# Reading a nanobody interface on a J domain, one mutant at a time

The target is a J domain-containing protein from Alphaproteobacteria; the sequence shown may be one domain of it.

Target sequence: MQWTNKKGPLPSKLDEMRARTPREILGVADTASIVEIKTRYRELVKTYHPDSVDPFMRSYSEEALKIINDAYARLTRE

Starting nanobody, numbered sequentially along the chain: QVQLQESGGGLVQAGGSLRLSCAVSGSLRSIDAVGWYRQAPGKQREFVASITSFGRTNYRDSVKGRFTISRDNAKNTVYLQMNSLKPEDTAVYYCNAVRFKDLYGLSMESYWGQGTQVTVSS

Predicted structure:
């Protein structure tokens, strides 16, 4: 469920994240190497780990991490 | 600019119920989470409950099973239903809304209401 205004539902930050490519979700360049991808992923995992966040944001961080993990899996499949 | 308006506070006897409301208005911005903190006189402000933009909730252990946070997206309003109130729930309750300024939550804005007094008499 989403907040609304006169124009209808307002997309959440997670809705915006889901709409992006895996490289955009991780914030890596189109030319990023596998090493750069892994490095960025580790940074994001630390940032969004539920045990590292305020209780206020715990469920948000869990959902964000699922999106990030899926993006990483797509970028590292062989 | 985002504005938060709390309402629903008051005086209630122990065992009673209150429903707090936090209406969110202002400029065009998504809100990633809304929640409640409370502060009793002489104490530090403490987390009570939160709800994310996708409906997941978290609660302080001492209120689990008694308090329920919910939202009405059409009204841009978050509610805190407080049942089985105890004198130790007496505090000013503050609505807090958080918006991430980037995709990763490394930068965020936090908006606070003015607070609403809840007083539970024994």
């Amino acid at each position: 469920m989403q907040w609304t205004n006169k124009k209808g539902p307002l997309p959440s930050k997670l809705d915006e994240m889901r709409a992006r490519t895996p490289r955009e979700i991780l914030g890596v360049a189109d030319t990023a190497s596998i090493v750069e991808i892994k490095t960025r992923y580790r940074e994001l995992v630390k940032t969004y780990h539920p045990d590292s966040v305020d209780p206020f944001m715990r469920s948000y961080s869990e959902e964000a991490l699922k999106i990030i993990n899926d993006a990483y899996a797509r970028l590292t499949r062989e | 600019q985002v504005q938060l308006q709390e309402s629903g506070g008051g005086l209630v006897q122990a065992g009673g119920s209150l429903r707090l409301s936090c209406a969110v208005s202002g400029s065009l911005r998504s809100i990633d989470a809304v929640g409640w903190y409370r502060q009793a006189p002489g104490k530090q402000r403490e987390f009570v409950a939160s709800i994310t933009s996708f409906g997941r909730t978290n609660y302080r252990d001492s209120v689990k099973g008694r308090f329920t946070i919910s939202r009405d997206n059409a009204k841009n309003t978050v509610y805190l239903q407080m049942n089985s109130l105890k004198p130790e729930d007496t505090a000013v309750y503050y609505c807090n809304a958080v918006r991430f300024k980037d995709l990763y939550g490394l930068s965020m804005e936090s908006y606070w209401g003015q607070g609403t007094q809840v007083t539970v008499s024994s």

Every structure and every binding outcome described here was computed by a structure prediction model; none was measured.

## 1. Leucine in place of Ser50 and Tyr104

This mutant carries two edits: leucine in place of Ser50 in CDR2, and leucine in place of Tyr104 in CDR3. If the pair goes ahead, the baseline is predicted to remain the better binder of the target.

In the baseline, Ser50's side chain hydrogen-bonds to the backbone of the target's Phe56 and packs against that residue. Tyr104's side chain hydrogen-bonds to the backbone of target residues Glu24, Ile25 and Gly27, and packs on Ile25, Leu44 and Tyr48. The model settles on no reliable placement for either leucine. A likely factor is that leucine's side chain cannot hydrogen-bond, but the two edits can't be separated. The baseline stays.

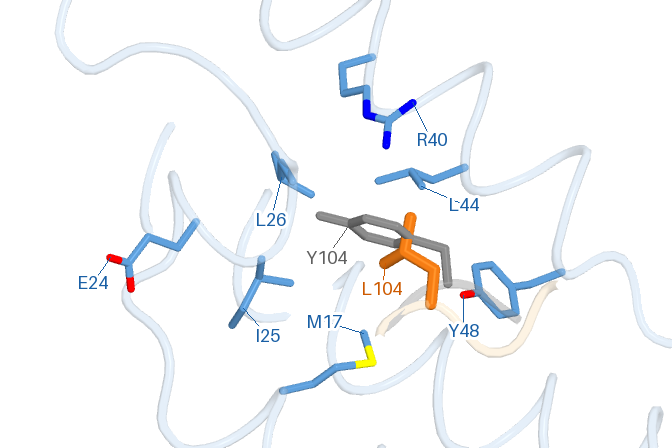
Leucine (orange) in place of the binder's Tyr104 (gray), with target residues including Glu24, Ile25, Leu44 and Tyr48 in blue. Here and below, any dashes link polar atoms that lie close in one sampled model; some don't hold up in repeat predictions, and the text doesn't count them.

## 2. Threonine in place of Asn58

The single edit is threonine in place of Asn58 in CDR2. Checked in silico, it looks like a wash.

Asn58's side chain hydrogen-bonds to the backbone of the target's Pro55. Threonine is smaller but still polar, which may be why little changes; its position is modelled too uncertainly to say whether that bond survives. The baseline is kept.

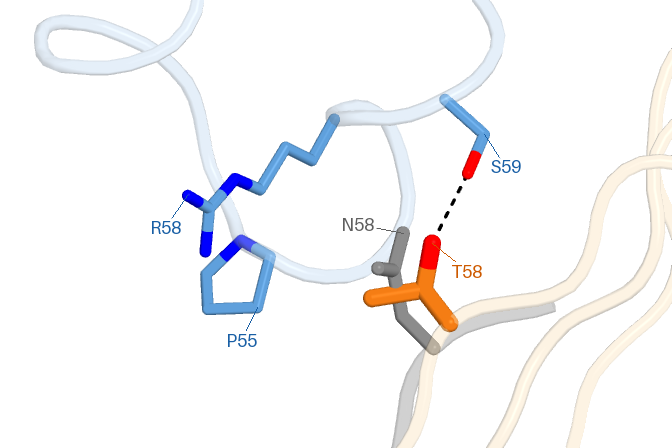
Threonine in place of the binder's Asn58, near the target's Pro55, Arg58 and Ser59.

## 3. Tyrosine in place of Ser53

Here tyrosine stands in place of Ser53, also in CDR2. In terms of binding the target, the edit presumably leaves the mutant on par with the baseline.

Ser53 makes only light contact with the target's Met1, Gln2 and Ser12, so there is little to lose. Tyrosine brings a large aromatic ring, but the model gives it no dependable position, and no new contact can be claimed. The baseline is unchanged.

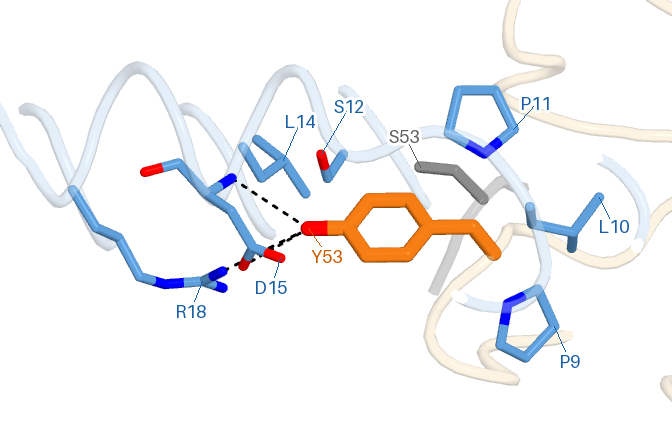
Tyrosine in place of the binder's Ser53, with the target's Leu10, Ser12, Leu14 and nearby residues.

## 4. Tyrosine in place of Phe54, leucine in place of Thr57, proline in place of Tyr104

Three edits arrive together: tyrosine in place of Phe54 and leucine in place of Thr57, both in CDR2, and proline in place of Tyr104 in CDR3. The complex formed by the target and this mutant is likely looser than with the baseline.

Phe54 packs on the target's Leu14, Tyr60 and Glu63, while Thr57 only grazes Ser59. Tyr104 has the hydrogen bonds and packing described in the first mutant. Proline has neither an aromatic ring nor a side-chain hydrogen-bonding group, a plausible part of the loss. All three new residues are placed without confidence, however, and the blame can't be divided. The baseline stands.

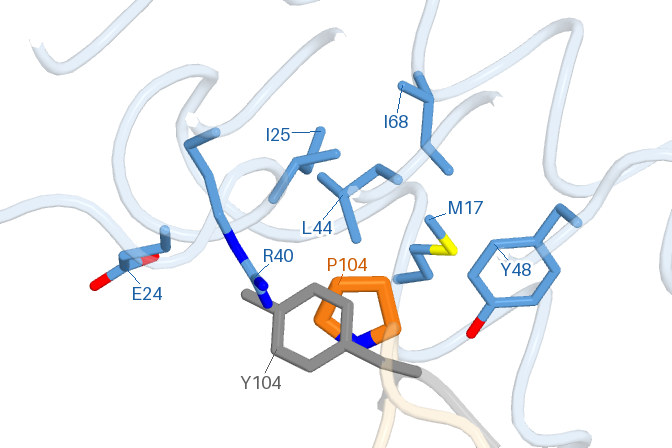
Proline in place of the binder's Tyr104, with the target's Glu24, Ile25, Leu44, Tyr48 and neighbors.

## 5. Asparagine in place of Tyr104

Now position 104 in CDR3 changes alone, with asparagine in place of Tyr104. The edit appears inconsequential for binding, as far as the prediction goes.

Asparagine gives up the aromatic ring that packs on the target's Ile25, Leu44 and Tyr48, but its side chain can still hydrogen-bond. That may offset the loss of bulk, though its modelled position is too unsure to show which bonds remain. The baseline does not move.

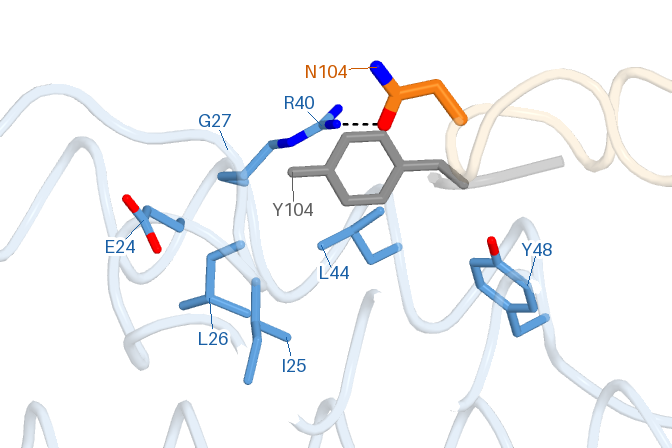
Asparagine in place of the binder's Tyr104, with the target's Glu24, Ile25, Gly27, Leu44 and Tyr48 among the residues drawn.

## 6. Lysine in place of Val98

This edit puts lysine in place of Val98 in CDR3. If it goes ahead, the baseline is expected to be outperformed as a binder of the target.

Val98 packs on the target's Phe56 and Met57, and so does the lysine. Its long hydrocarbon stretch can plausibly cover those nonpolar residues while its charge stays near water. Elsewhere, Tyr104 gains packing on the target's Glu24 and Met108 on Met57, while Phe100 loses packing on Lys13. These shifts are modest and don't fully explain the gain. Lysine at 98 is carried forward into the new baseline.

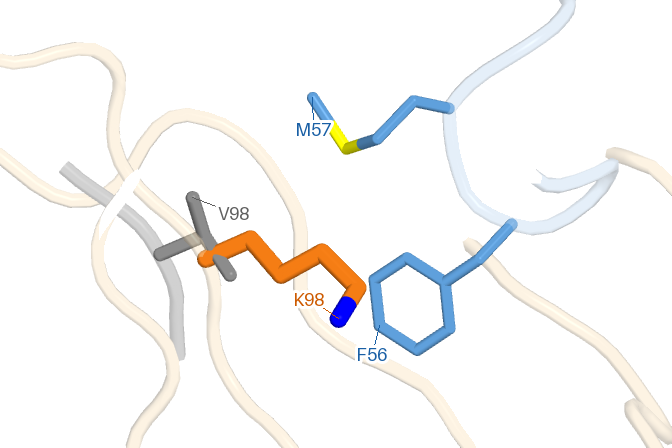
Lysine in place of the binder's Val98, beside the target's Phe56 and Met57.

## 7. Leucine in place of Phe100, isoleucine in place of Leu103

Two CDR3 edits come together: leucine in place of Phe100 and isoleucine in place of Leu103. Checked in silico, the pair looks like a binder upgrade.

Phe100 packs on the target's Met57 and Tyr60; leucine keeps both and adds Lys13. At 103, packing moves from the target's Lys13 and Arg20 to Met17 and Arg20, and the residue's backbone hydrogen bond to Tyr48 is retained. Both positions stay nonpolar, which seems to suit this surface, but the prediction doesn't say which edit helps. Both join the baseline.

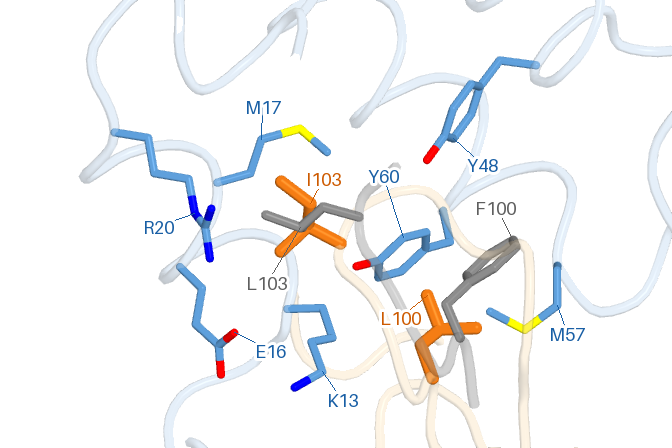
Leucine in place of Phe100 and isoleucine in place of Leu103 on the binder, with the target's Lys13, Met17, Arg20, Tyr48, Met57 and Tyr60 among the residues drawn.

## 8. Glutamate in place of Leu28, phenylalanine in place of Arg56

The next mutant has glutamate in place of Leu28 in CDR1 and phenylalanine in place of Arg56 in CDR2. In terms of binding the target, the two edits presumably make it inferior to the baseline.

Leu28 lightly touches the target's Thr4, Asn5 and Leu10; glutamate holds no steady contact. Arg56 forms a salt bridge with the target's Glu63, although it also sits near the like-charged Lys66. Phenylalanine packs on Ser59 and Glu63 but, being uncharged, cannot replace the salt bridge. The binder's predicted pose also shifts, and Asp32 loses its contacts with Lys13 and Tyr60. The edits' shares are unresolved, and neither is kept.

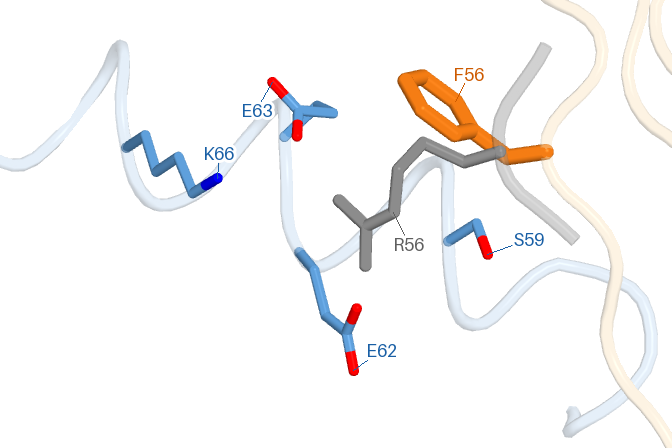
Phenylalanine in place of the binder's Arg56, near the target's Ser59, Glu62, Glu63 and Lys66.

## 9. Isoleucine in place of Leu28, aspartate in place of Asn58, phenylalanine in place of Ile103

This mutant combines isoleucine in place of Leu28 in CDR1, aspartate in place of Asn58 in CDR2, and phenylalanine in place of Ile103 in CDR3. The complex it forms with the target is likely much tighter than with the baseline.

Isoleucine at 28 packs on the target's Leu10, which leucine only brushed. At 58, the side chain trades a hydrogen bond to the backbone of Pro55 for bonds to both the backbone and side chain of Ser59. Phe103 packs on Leu14, Met17, Tyr48 and Ile68, where isoleucine reached Met17 and Arg20, and its backbone still bonds to Tyr48. The larger aromatic side chain plausibly fills more of this mostly nonpolar area, but credit belongs to the trio until the edits are tested apart. All three enter the baseline.

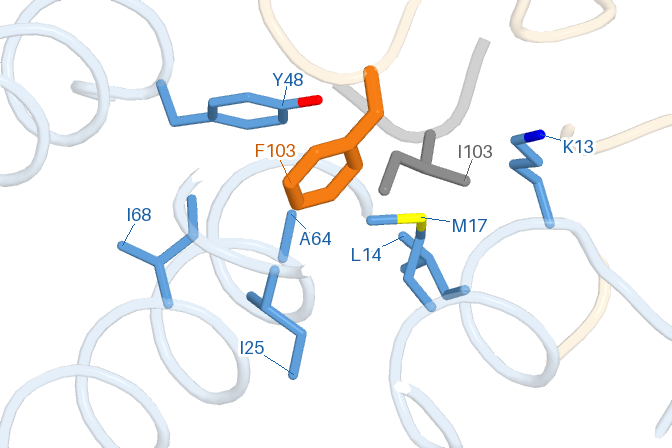
Phenylalanine in place of the binder's Ile103, with the target's Leu14, Met17, Tyr48, Ile68 and neighbors.

## 10. Asparagine in place of Gly55

Asparagine in place of Gly55 is a lone edit in CDR2. It appears inconsequential for binding in the prediction.

Glycine and asparagine alike only skim the target's Met1. A backbone-to-backbone hydrogen bond between the binder's Ser53 and the target's Gln2 disappears, with no visible cost. Position 55 probably sits too far at the margin for its side chain to matter much. The baseline remains.

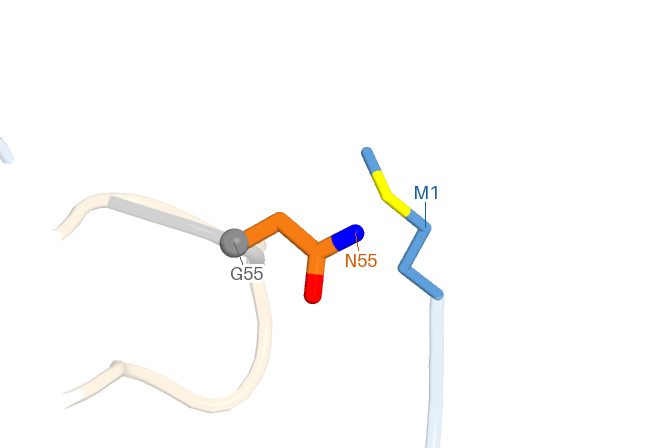
Asparagine in place of the binder's Gly55, beside the target's Met1.

## 11. Serine in place of Arg29, histidine in place of Phe54

Two edits are made here: serine in place of Arg29 in CDR1 and histidine in place of Phe54 in CDR2. If they go ahead, the baseline is predicted to be by far the better binder of the target.

Arg29 lightly touches the target's Leu10, and serine packs there. Phe54 packs on the target's Leu14, Tyr60 and Glu63; histidine keeps only Leu14 and adds a hydrogen bond to Ser12. Asp32 loses its hydrogen bond and packing with Tyr60. A more polar ring may suit the spot under Phe54 poorly, but this mutant alone can't assign the loss. The baseline holds.

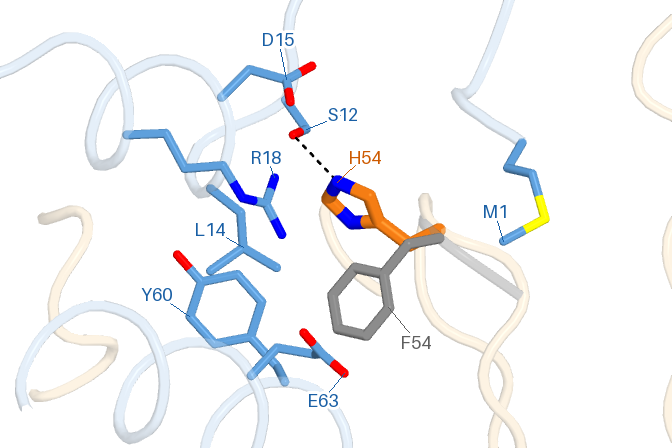
Histidine in place of the binder's Phe54, with the target's Ser12, Leu14, Tyr60, Glu63 and nearby residues.

## 12. Phenylalanine in place of Arg29, proline in place of Leu100, asparagine in place of Tyr104

Three edits are combined: phenylalanine in place of Arg29 in CDR1, with proline in place of Leu100 and asparagine in place of Tyr104 in CDR3. Checked in silico, the set looks like a binder downgrade.

Phe29 packs on the target's Met1, and Pro100 packs on Lys13 and Tyr60, so neither lacks contact. Tyr104, however, gives up a side-chain hydrogen bond to Glu24's backbone and packing on Leu26, Gly27 and Leu44; asparagine makes only light contacts. Its smaller size may contribute, yet the same edit alone was predicted neutral in the starting design. The cause stays open, and so does the baseline's lead.

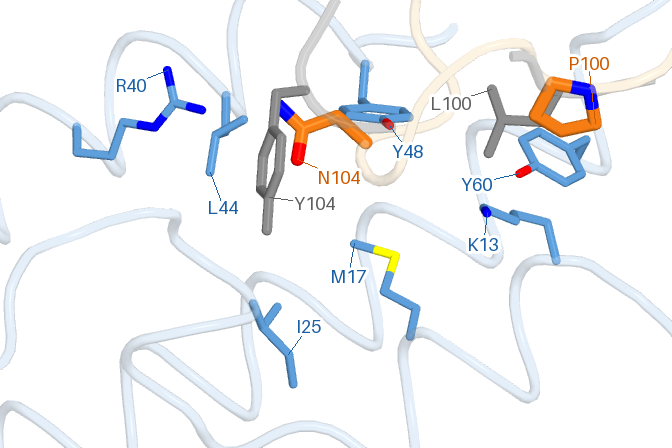
Asparagine in place of Tyr104 and proline in place of Leu100 on the binder, with the target's Lys13, Ile25, Leu44, Tyr48 and Tyr60 among the residues drawn.

## 13. Histidine in place of Phe54

Histidine in place of Phe54 in CDR2 now stands alone. In terms of binding the target, this edit presumably makes the mutant far inferior to the baseline.

Packing on the target's Leu14, Tyr60 and Glu63 gives way to packing on Ser12. Asp32 again loses its contacts with Tyr60, and Thr52 loses packing there too. Phenylalanine's nonpolar ring probably suits this site better than histidine's polar one. With no second edit involved, the predicted loss belongs to position 54. The baseline keeps its phenylalanine.

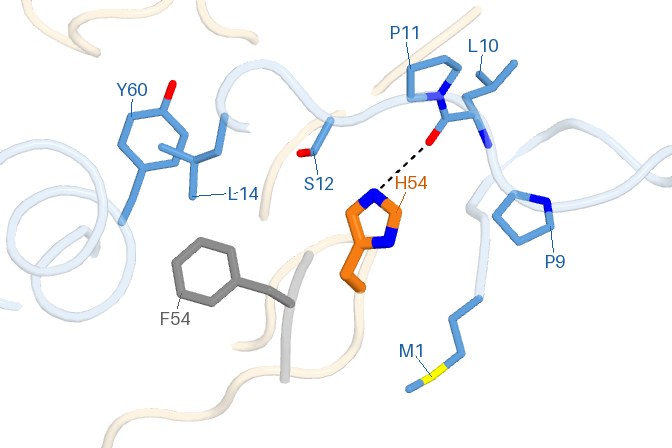
Histidine in place of the binder's Phe54, shown as a single edit with the target's Met1, Ser12, Leu14 and Tyr60 among the residues drawn.

## 14. Serine in place of Arg29

Serine in place of Arg29 in CDR1 is also tried alone. The complex formed by the target and this mutant is likely no different from that of the baseline.

Both side chains merely touch the target's Leu10, so removing arginine's length and charge apparently costs little. The Ser53 backbone bond to Gln2 is lost again, also without a predicted penalty. The baseline stays put.

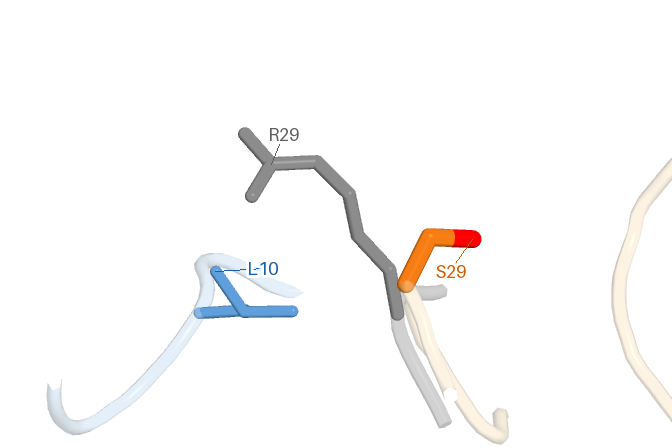
Serine in place of the binder's Arg29, next to the target's Leu10.

## 15. Threonine in place of Gly105

This edit places threonine in place of Gly105 in CDR3. It appears beneficial to binding, according to the prediction.

The contacts don't explain why. Glycine and threonine both lightly touch the target's Thr47, and several hydrogen bonds elsewhere vanish: Ile31's backbone bond to Trp3, Arg71's side-chain bond to Met1's backbone, and Asn73's backbone bond to Thr4. Threonine at 105 is carried forward.

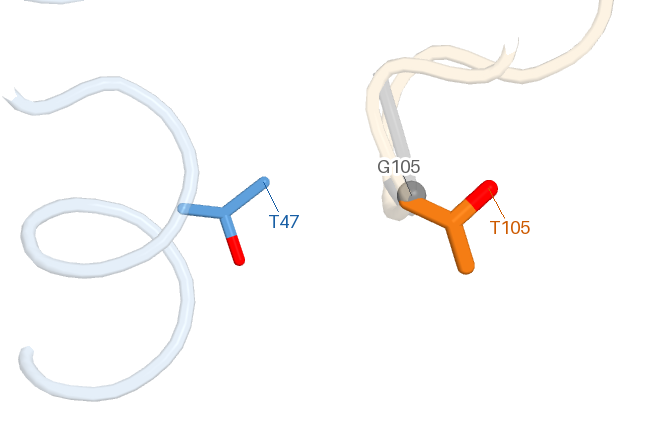
Threonine in place of the binder's Gly105, near the target's Thr47.

## 16. Arginine in place of Gly35, phenylalanine in place of Asn96

Two larger side chains enter together: arginine in place of Gly35 in CDR1 and phenylalanine in place of Asn96 in CDR3. If they go ahead, the baseline is expected to be by far the better binder of the target.

Gly35 lightly touches the target's Phe56; arginine packs on it and forms a salt bridge with Asp54. Asn96 also packs on Phe56, but its phenylalanine replacement holds no steady contact. The pose shifts, and Tyr37 loses its hydrogen bond to Asp54 and its packing on Phe56. The added bulk may disturb the existing fit, outweighing the new salt bridge. Neither edit can be blamed alone, and the baseline stays.

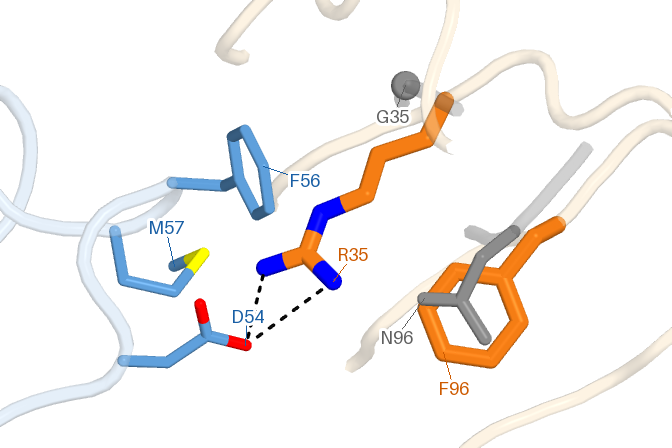
Arginine in place of Gly35 and phenylalanine in place of Asn96 on the binder, with the target's Asp54, Phe56 and Met57.

## 17. Alanine in place of Leu106

The edit is alanine in place of Leu106 in CDR3. Checked in silico, it looks like a wash.

Both side chains pack on the target's Tyr48, so the smaller nonpolar residue seems sufficient here. The baseline is not replaced.

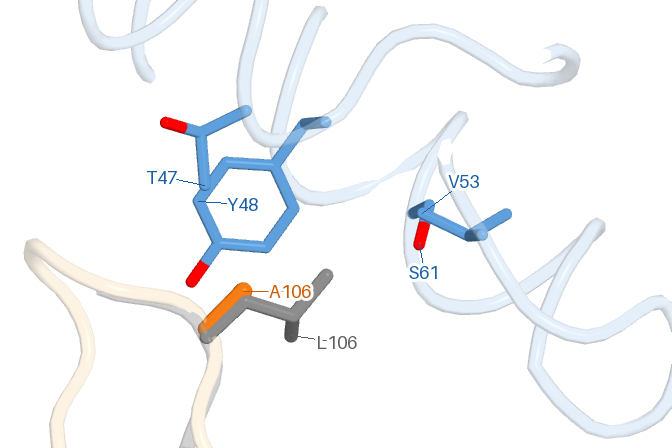
Alanine in place of the binder's Leu106, with the target's Thr47, Tyr48, Val53 and Ser61.

## The final design

The overall best is the mutant that gained threonine at 105. Relative to the start it carries Ile28, Asp58, Lys98, Leu100, Phe103 and Thr105, and it is predicted to bind far better.

Final nanobody sequence: QVQLQESGGGLVQAGGSLRLSCAVSGSIRSIDAVGWYRQAPGKQREFVASITSFGRTDYRDSVKGRFTISRDNAKNTVYLQMNSLKPEDTAVYYCNAKRLKDFYTLSMESYWGQGTQVTVSS

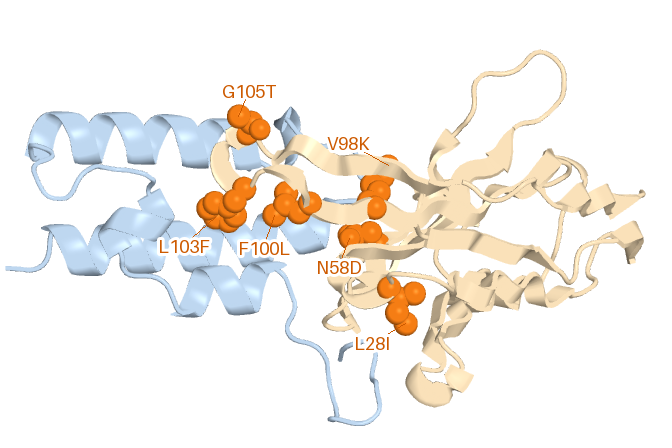
The whole final complex, with the target in pale blue, the binder in pale orange and the side chains that differ from the start as orange spheres.

## What this target wants from a binder

The predictions favor a nonpolar aromatic side chain at binder position 54, facing the target's Leu14, Tyr60 and Glu63. Histidine alone is costly there; tyrosine was tried only alongside other edits, so it remains unresolved.

Position 103 also appears to want nonpolar bulk. Phenylalanine covers the target's Leu14, Met17, Tyr48 and Ile68 in the best design, although it arrived with Ile28 and Asp58. Aspartate at 58 bonds to Ser59, but its own share of that gain is unknown, and threonine there was neutral in the starting design. Leucine at 100 likewise arrived with another edit.

Lysine at 98 and threonine at 105 have clearer support, since each was predicted to help alone. Lysine can pack on Phe56 and Met57; threonine's benefit lacks a contact-based explanation.

Other positions look forgiving: serine at 29, asparagine at 55 and alanine at 106 were each neutral alone. Tyr104 is less clear, with asparagine neutral alone but every combined change there predicted worse.

The predictions advise caution about adding bulk at 35 and 96 together, near Asp54 and Phe56, and about pairing glutamate at 28 with the loss of Arg56's positive charge beside the acidic Glu62 and Glu63. A new salt bridge or hydrogen bond is no guarantee of a gain if established packing is lost.